Interviewer: The target is a bacterial acylphosphatase: MDDSQERQQWAQVHVRVDGRVQGVGFRWFTRERALTLGLTGYVRNLPDGAVETVAEGPTAALDEFVSHVHHGPPMSRVLSCQASTPVPPTGEYDDFDIRH

The starting design is an 87-residue minibinder: SEEEEVEKIVEEFEEVNDKVVEAMENAKSLDELEKAKKLKNNLKPYRKKLLKAIAEDKKYEGEIYILFDKGQDETDDAFDEQKAKLQ

A model of the two together, with the target as the first chain:
């Protein structure tokens, strides 16, 4: 299996999570799950109390990542997890960062 | 015990984080504030030890990630507030 076939199955997803999701370790939970899955992108707290994350990588890993984000860390309460339709990856991320 | 060791590392993380916040609050110029921000690098050894504790026993996951989030918010807030004062 060559690298071009693996890259053709890559995508980018954007996820917004609402609920009791700030101050409960959500950003660090998300980062560690993304790194374990080999994903790049970022996570950050939004001013309205939500958490936003963007992830790039293989679609199977992205599906698993979104499932982890929907579940959240132990002290969270996710009321809504809105994942975008996957789009082509930009290739702009080389790590998975927590943004201010 | 292992639990006591993790608690000690948590306390050390909090102490270092408090020193970073204090350095930001005491900065008298934007140059000093940027130097204070670089003191966040002193958290890395403690963060690494605490992440290892989670890998060895997941019961620590919730409390340690809350600690990291809290520390990040405290330093971000202190930085932003001091920057506004100095501008």
């Amino acid at each position: 299996m060559d690298d071009s076939q693996e890259r053709q199955q890559w995508a980018q997803v954007h996820v917004r999570v609402d609920g009791r999701v700030q101050g409960v370790g959500f950003r660090w939970f998300t980062r560690e799950r993304a790194l374990t899955l080999g994903l790049t992108g970022y996570v950050r707290n939004l001013p309205d109390g939500a958490v936003e994350t963007v992830a790039e990588g293989p679609t199977a890993a992205l599906d698993e990542f979104v499932s982890h984000v929907h579940h959240g860390p132990p002290m969270s309460r996710v009321l809504s997890c809105q994942a975008s339709t996957p789009v082509p990856p930009t290739g702009e991320y080389d790590d998975f960062d927590i943004r201010h | 015990s292992e639990e006591e060791e993790v608690e000690k590392i948590v306390e050390e993380f909090e102490e270092v984080n408090d020193k970073v916040v204090e350095a930001m609050e005491n900065a008298k110029s934007l140059d000093e504030l940027e130097k204070a921000k670089k003191l966040k690098n002193n958290l890395k050894p403690y963060r690494k030890k605490l992440l290892k504790a989670i890998a060895e026993d997941k019961k620590y996951e919730g409390e340690i990630y809350i600690l990291f989030d809290k520390g990040q918010d405290e330093t971000d807030d202190a930085f932003d507030e001091q920057k506004a004062k100095l501008q």

How does it sit?

Designer: Its third helix lies across the target's Val24–Gly25 loop and the helix beginning at Phe26, reaching to His100. Its second helix adds contacts with the target's Trp28 and Glu32. These structures are computed rather than measured, as is every judgment that a replacement strengthens, weakens or maintains binding.

Interviewer: The first candidate is D73N. The binder's Asp73 forms a salt bridge with the target's Arg27. What happens?

Designer: The replacement is predicted to be tolerated, and the starting design remains the running best. Asn73 hydrogen-bonds to Arg27, so a neutral polar partner seems sufficient here.

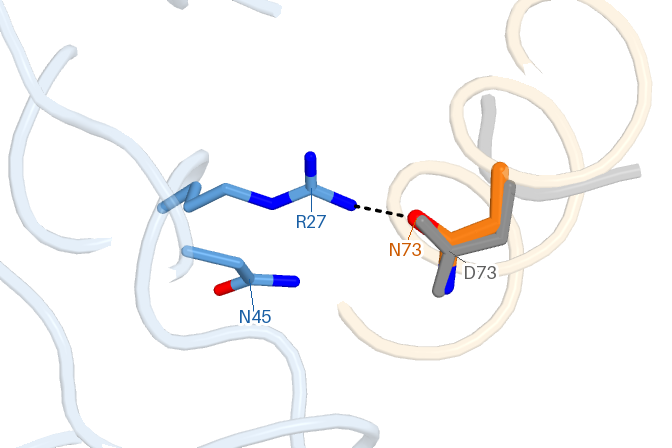
D73N near the target's Arg27 and Asn45, with the old side chain gray, the new one orange and target residues blue. Here and below, any dashes link polar atoms that lie close in one sampled model; some don't hold up in repeat predictions, and the text doesn't count them.

Interviewer: Next come Y65L, I66G, Q72L and D73E together. What do the old residues touch?

Designer: On the target, Tyr65 covers Gly25, Trp28, Phe29 and Glu32, Ile66 meets Val24 and Met75, Gln72 meets Ile98, and Asp73 pairs with Arg27. Predicted affinity is about unchanged, so the running best stays. However, the binder sits differently, with none of the new residues in steady contact. This says little about their fit in the original pose.

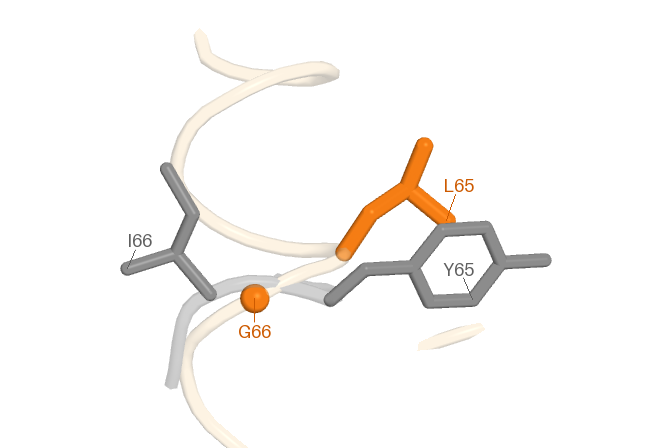
Y65L and I66G, with the old binder laid onto the new pose and no target residue close enough to draw.

Interviewer: What about Y65I alone, at that same tyrosine?

Designer: It is expected to hurt badly, and no reliable pose emerges. A short, branched side chain probably cannot cover the patch that the broad ring spans in the original arrangement.

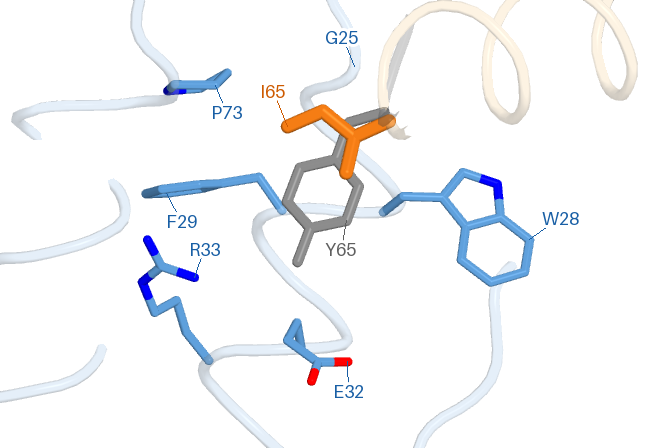
Y65I near target residues including Gly25, Trp28, Phe29 and Glu32.

Interviewer: And D69Q?

Designer: The binder's Asp69 hydrogen-bonds to the target's backbone at Gly25 and Phe26, and holds Arg27 by a salt bridge and a hydrogen bond. With glutamine, predicted affinity is far lower. Gln69 merely rests against Arg27 and Trp28. Backbone NH groups at the start of a helix welcome a negative charge, which likely explains why a longer, neutral amide fits poorly.

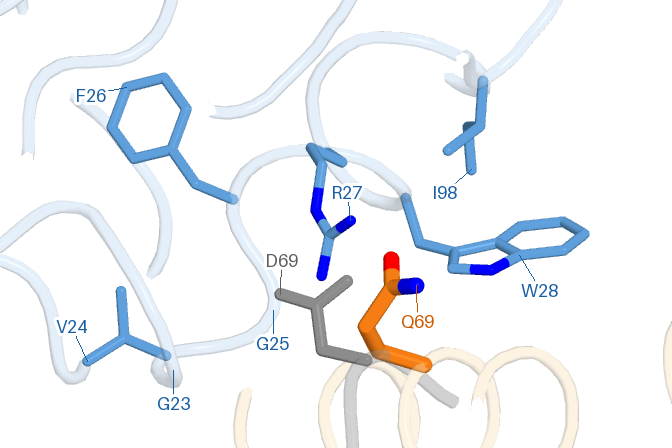
D69Q beside the target's Gly23 through Trp28 and Ile98.

Interviewer: The binder's Phe68 leans on the target's Trp28. How does F68L fare?

Designer: It is expected to help, and becomes the running best. Leu68 keeps that packing and adds a hydrogen bond to Trp28 involving the backbone. The smaller side chain may let the helix settle more snugly.

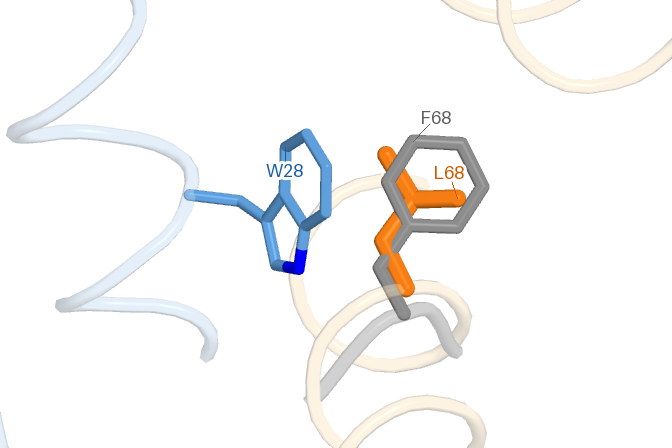
F68L beside the target's Trp28.

Interviewer: Onto that go N17Q, D57N, Q72D and K83E. Of these binder positions, only Gln72 has a steady contact, with the target's Ile98.

Designer: The set is predicted to be advantageous and is carried forward. Asp72 hydrogen-bonds to the target's Trp28, and Asp69 gains bonds to the backbone of Arg27 and Trp28, while Leu68 loses its hydrogen bond. Richer polar contact may explain the gain, but no single replacement can take the credit.

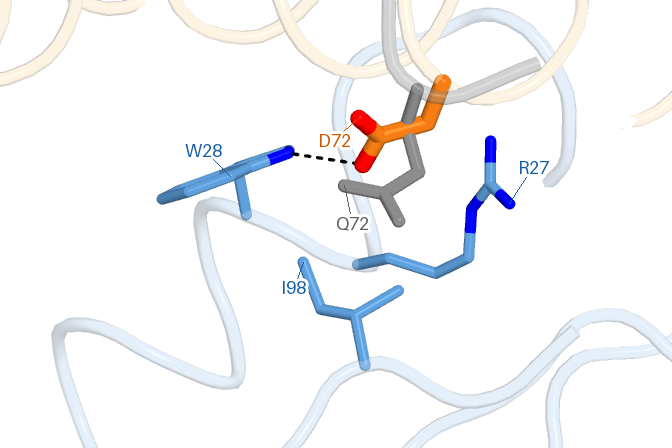
Q72D near the target's Arg27, Trp28 and Ile98.

Interviewer: Then Q17N, K38E and D76T?

Designer: Binder positions 17 and 38 have no lasting target contact, while Asp76 touches and hydrogen-bonds to the target's His100. Predicted affinity is higher, making this the running best. Thr76 still packs against His100, without the hydrogen bond. The binder also loses the bonds from Asp80 to His100 and from Asp69 to Gly25, so the contacts don't explain the improvement.

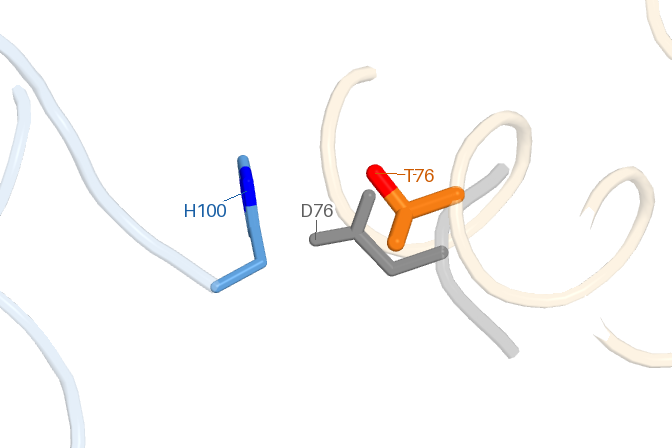
D76T beside the target's His100.

Interviewer: The binder's Glu61 pairs with the target's Arg33 and rests on Pro74. What does E61K do?

Designer: It is predicted to be severely damaging. Lys61 puts a positive charge near Arg33, which already has the binder's Lys58 close by, so attraction probably turns into repulsion. The binder's Leu51 also leaves the target's Glu32, and Asp69's backbone bonds shift.

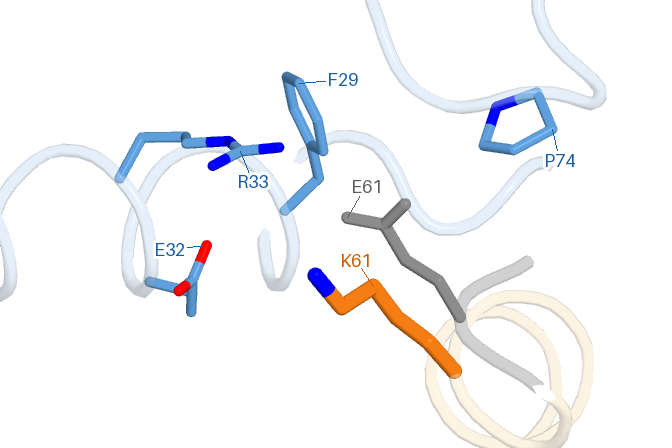
E61K near the target's Phe29, Glu32, Arg33 and Pro74.

Interviewer: And R47W, where the second helix's arginine lies against the target's Trp28?

Designer: Predicted affinity hardly moves, and the running best stands. Trp47 packs against the same residue, suggesting that an indole can substitute for arginine's long side chain without adding much.

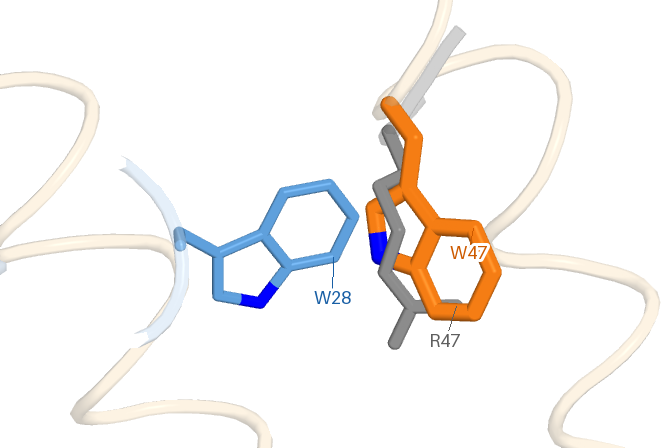
R47W beside the target's Trp28.

Interviewer: What about R47M, K58Q, E61A and D69V together?

Designer: Arg47 touches the target's Trp28, Lys58 and Glu61 sit by Arg33, and Asp69 grips the backbone from Phe26 to Trp28 while pairing with Arg27. The combination is expected to hurt greatly, and yields no trustworthy pose. Losing both carboxylates is a plausible cause, since single replacements at 61 and 69 also fare poorly.

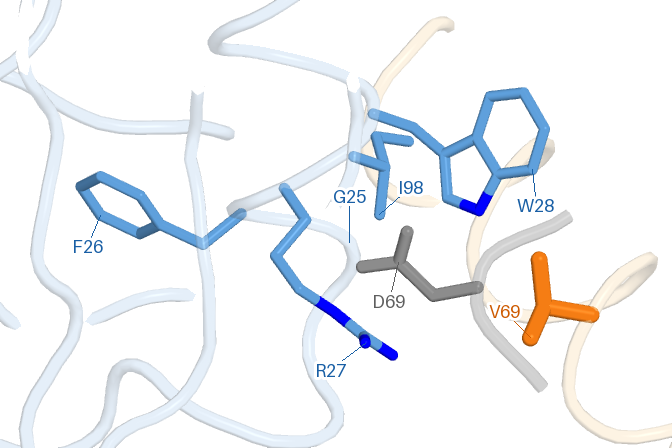
D69V near the target's Gly25 through Trp28 and Ile98.

Interviewer: The binder's Leu51 nestles against the target's Trp28 and Glu32. How about L51Y?

Designer: Predicted affinity falls steeply, even though Tyr51 hydrogen-bonds to both. The binder's Asp72 trades its bond to Trp28 for one to His100. Perhaps the larger ring disturbs the fit around Trp28; new hydrogen bonds need not mean a better interface.

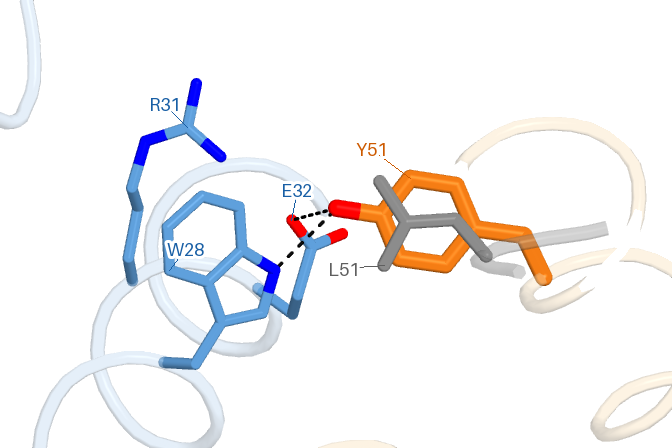
L51Y near the target's Trp28, Arg31 and Glu32.

Interviewer: And I66L, at the contact with the target's Val24 and Met75?

Designer: That is expected to hurt, though less drastically. Leu66 meets the same residues, and the binder's Asp69 regains its bond to Gly25. The contacts leave the loss unexplained, though isoleucine's shape may suit this spot better.

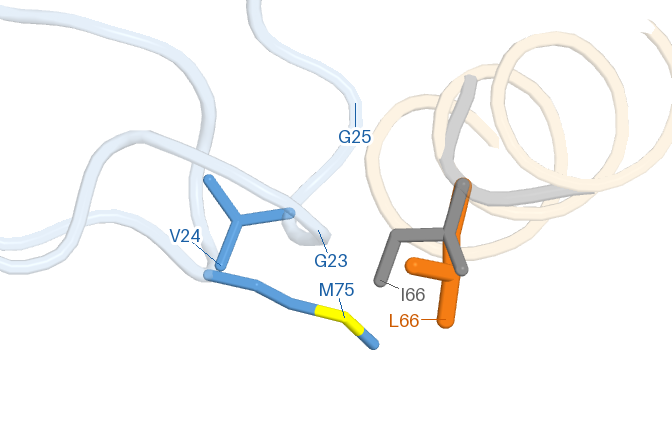
I66L near the target's Gly23, Val24, Gly25 and Met75.

Interviewer: Next are E61N, Y65D, L68F and D72T.

Designer: Glu61 pairs with the target's Arg33, Tyr65 covers the patch around Trp28 and Phe29, and Leu68 and Asp72 both engage Trp28. Replacing them is predicted to be highly damaging, with no dependable pose. Losing the ring and the salt bridge probably contributes, but the effects cannot be separated.

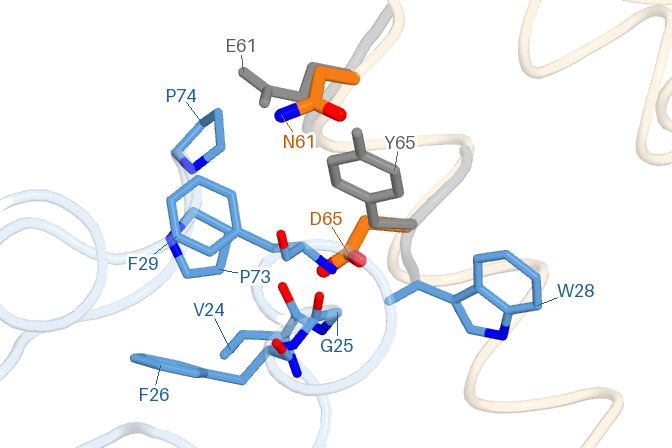
Y65D and E61N, with the variant laid onto the earlier pose, near target residues including Trp28, Phe29 and Pro74.

Interviewer: What of N42E, E61L, T76E and D77Y?

Designer: Asn42 and Asp77 have no steady partners, Glu61 meets the target's Arg33 and Pro74, and Thr76 touches His100. Predicted affinity is much lower. Glu76 keeps His100 and gains a salt bridge to Arg27, but Leu61 retains only Pro74, and the binder's Asp69 loses contact with Trp28. The new salt bridge apparently cannot offset the other changes.

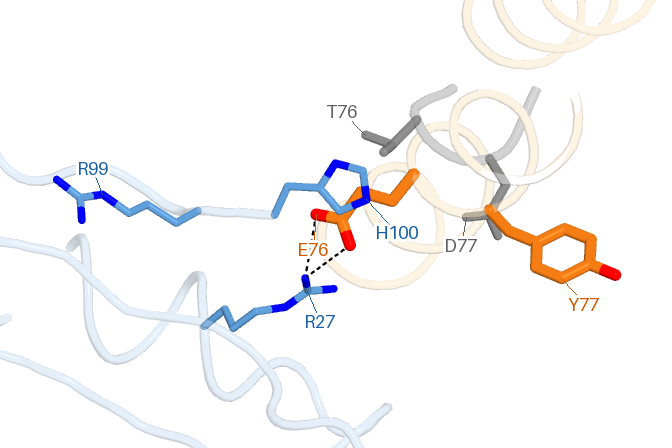
T76E and D77Y near the target's Arg27, Arg99 and His100.

Interviewer: And R47Y, K58R and L68I? Arg47 and Leu68 touch the target's Trp28, and Lys58 is near Arg33.

Designer: Together they are expected to hurt substantially. Ile68 still meets Trp28, but Tyr47 and Arg58 make no lasting contact. Poorer packing around Trp28 is one possible reason.

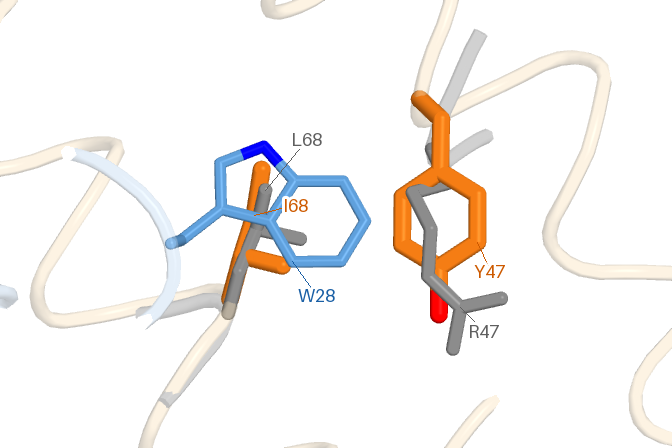
L68I and R47Y beside the target's Trp28.

Interviewer: How about I66L, L68F, D72E and D73L?

Designer: Ile66 contacts the target's Val24 and Met75, Leu68 and Asp72 meet Trp28, and Asp73 pairs with Arg27. The set is predicted to be very damaging, and no convincing pose appears. I66L is unfavorable alone and L68F undoes a predicted gain, so both may contribute.

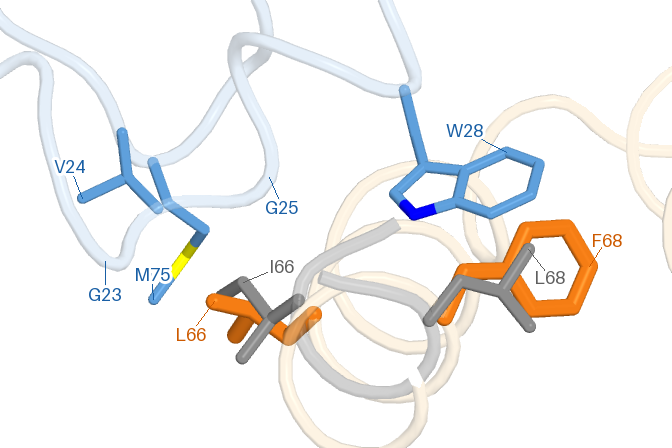
I66L and L68F near the target's Gly23, Val24, Gly25, Trp28 and Met75.

Interviewer: Which design is best overall?

Designer: The one carrying K38E, D57N, F68L, Q72D, D76T and K83E, with position 17 back to asparagine. Its predicted affinity is far higher than the starting design's, and its interface is modelled with confidence.

Its sequence is: SEEEEVEKIVEEFEEVNDKVVEAMENAKSLDELEKAKELKNNLKPYRKKLLKAIAENKKYEGEIYILLDKGDDETTDAFDEQEAKLQ

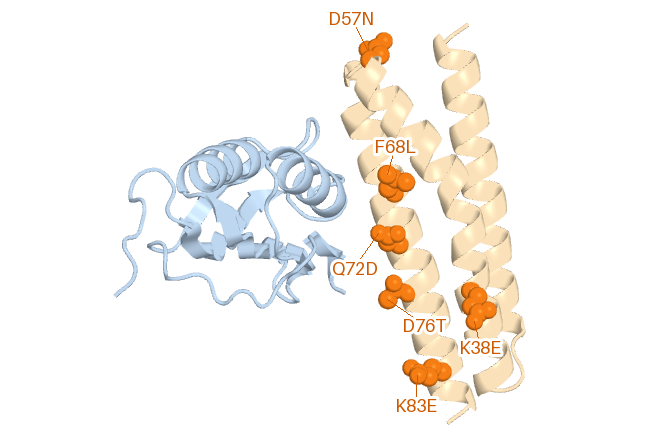
The final complex, with the target pale blue, the binder pale orange and side chains that differ from the start as orange spheres.

Interviewer: What does this target want from a binder?

Designer: The predictions favor acidic binder residues at two places: Asp69 against the target's backbone from Phe26 to Trp28, and Glu61 opposite Arg33. Between them, they favor Tyr65's broad ring over the target's Trp28 and Phe29, and Ile66 against Val24 and Met75.

Around the target's Trp28, they prefer leucine at binder positions 51 and 68, and accept arginine or tryptophan at 47. Position 73 can offer Arg27 either aspartate or asparagine. Asp72 and Thr76 belong to favorable sets, though neither is assessed alone.

They argue against a positive charge at 61, a neutral substitute at 69, larger rings at 51 or 68, and the seemingly mild swaps of isoleucine at 65 or leucine at 66.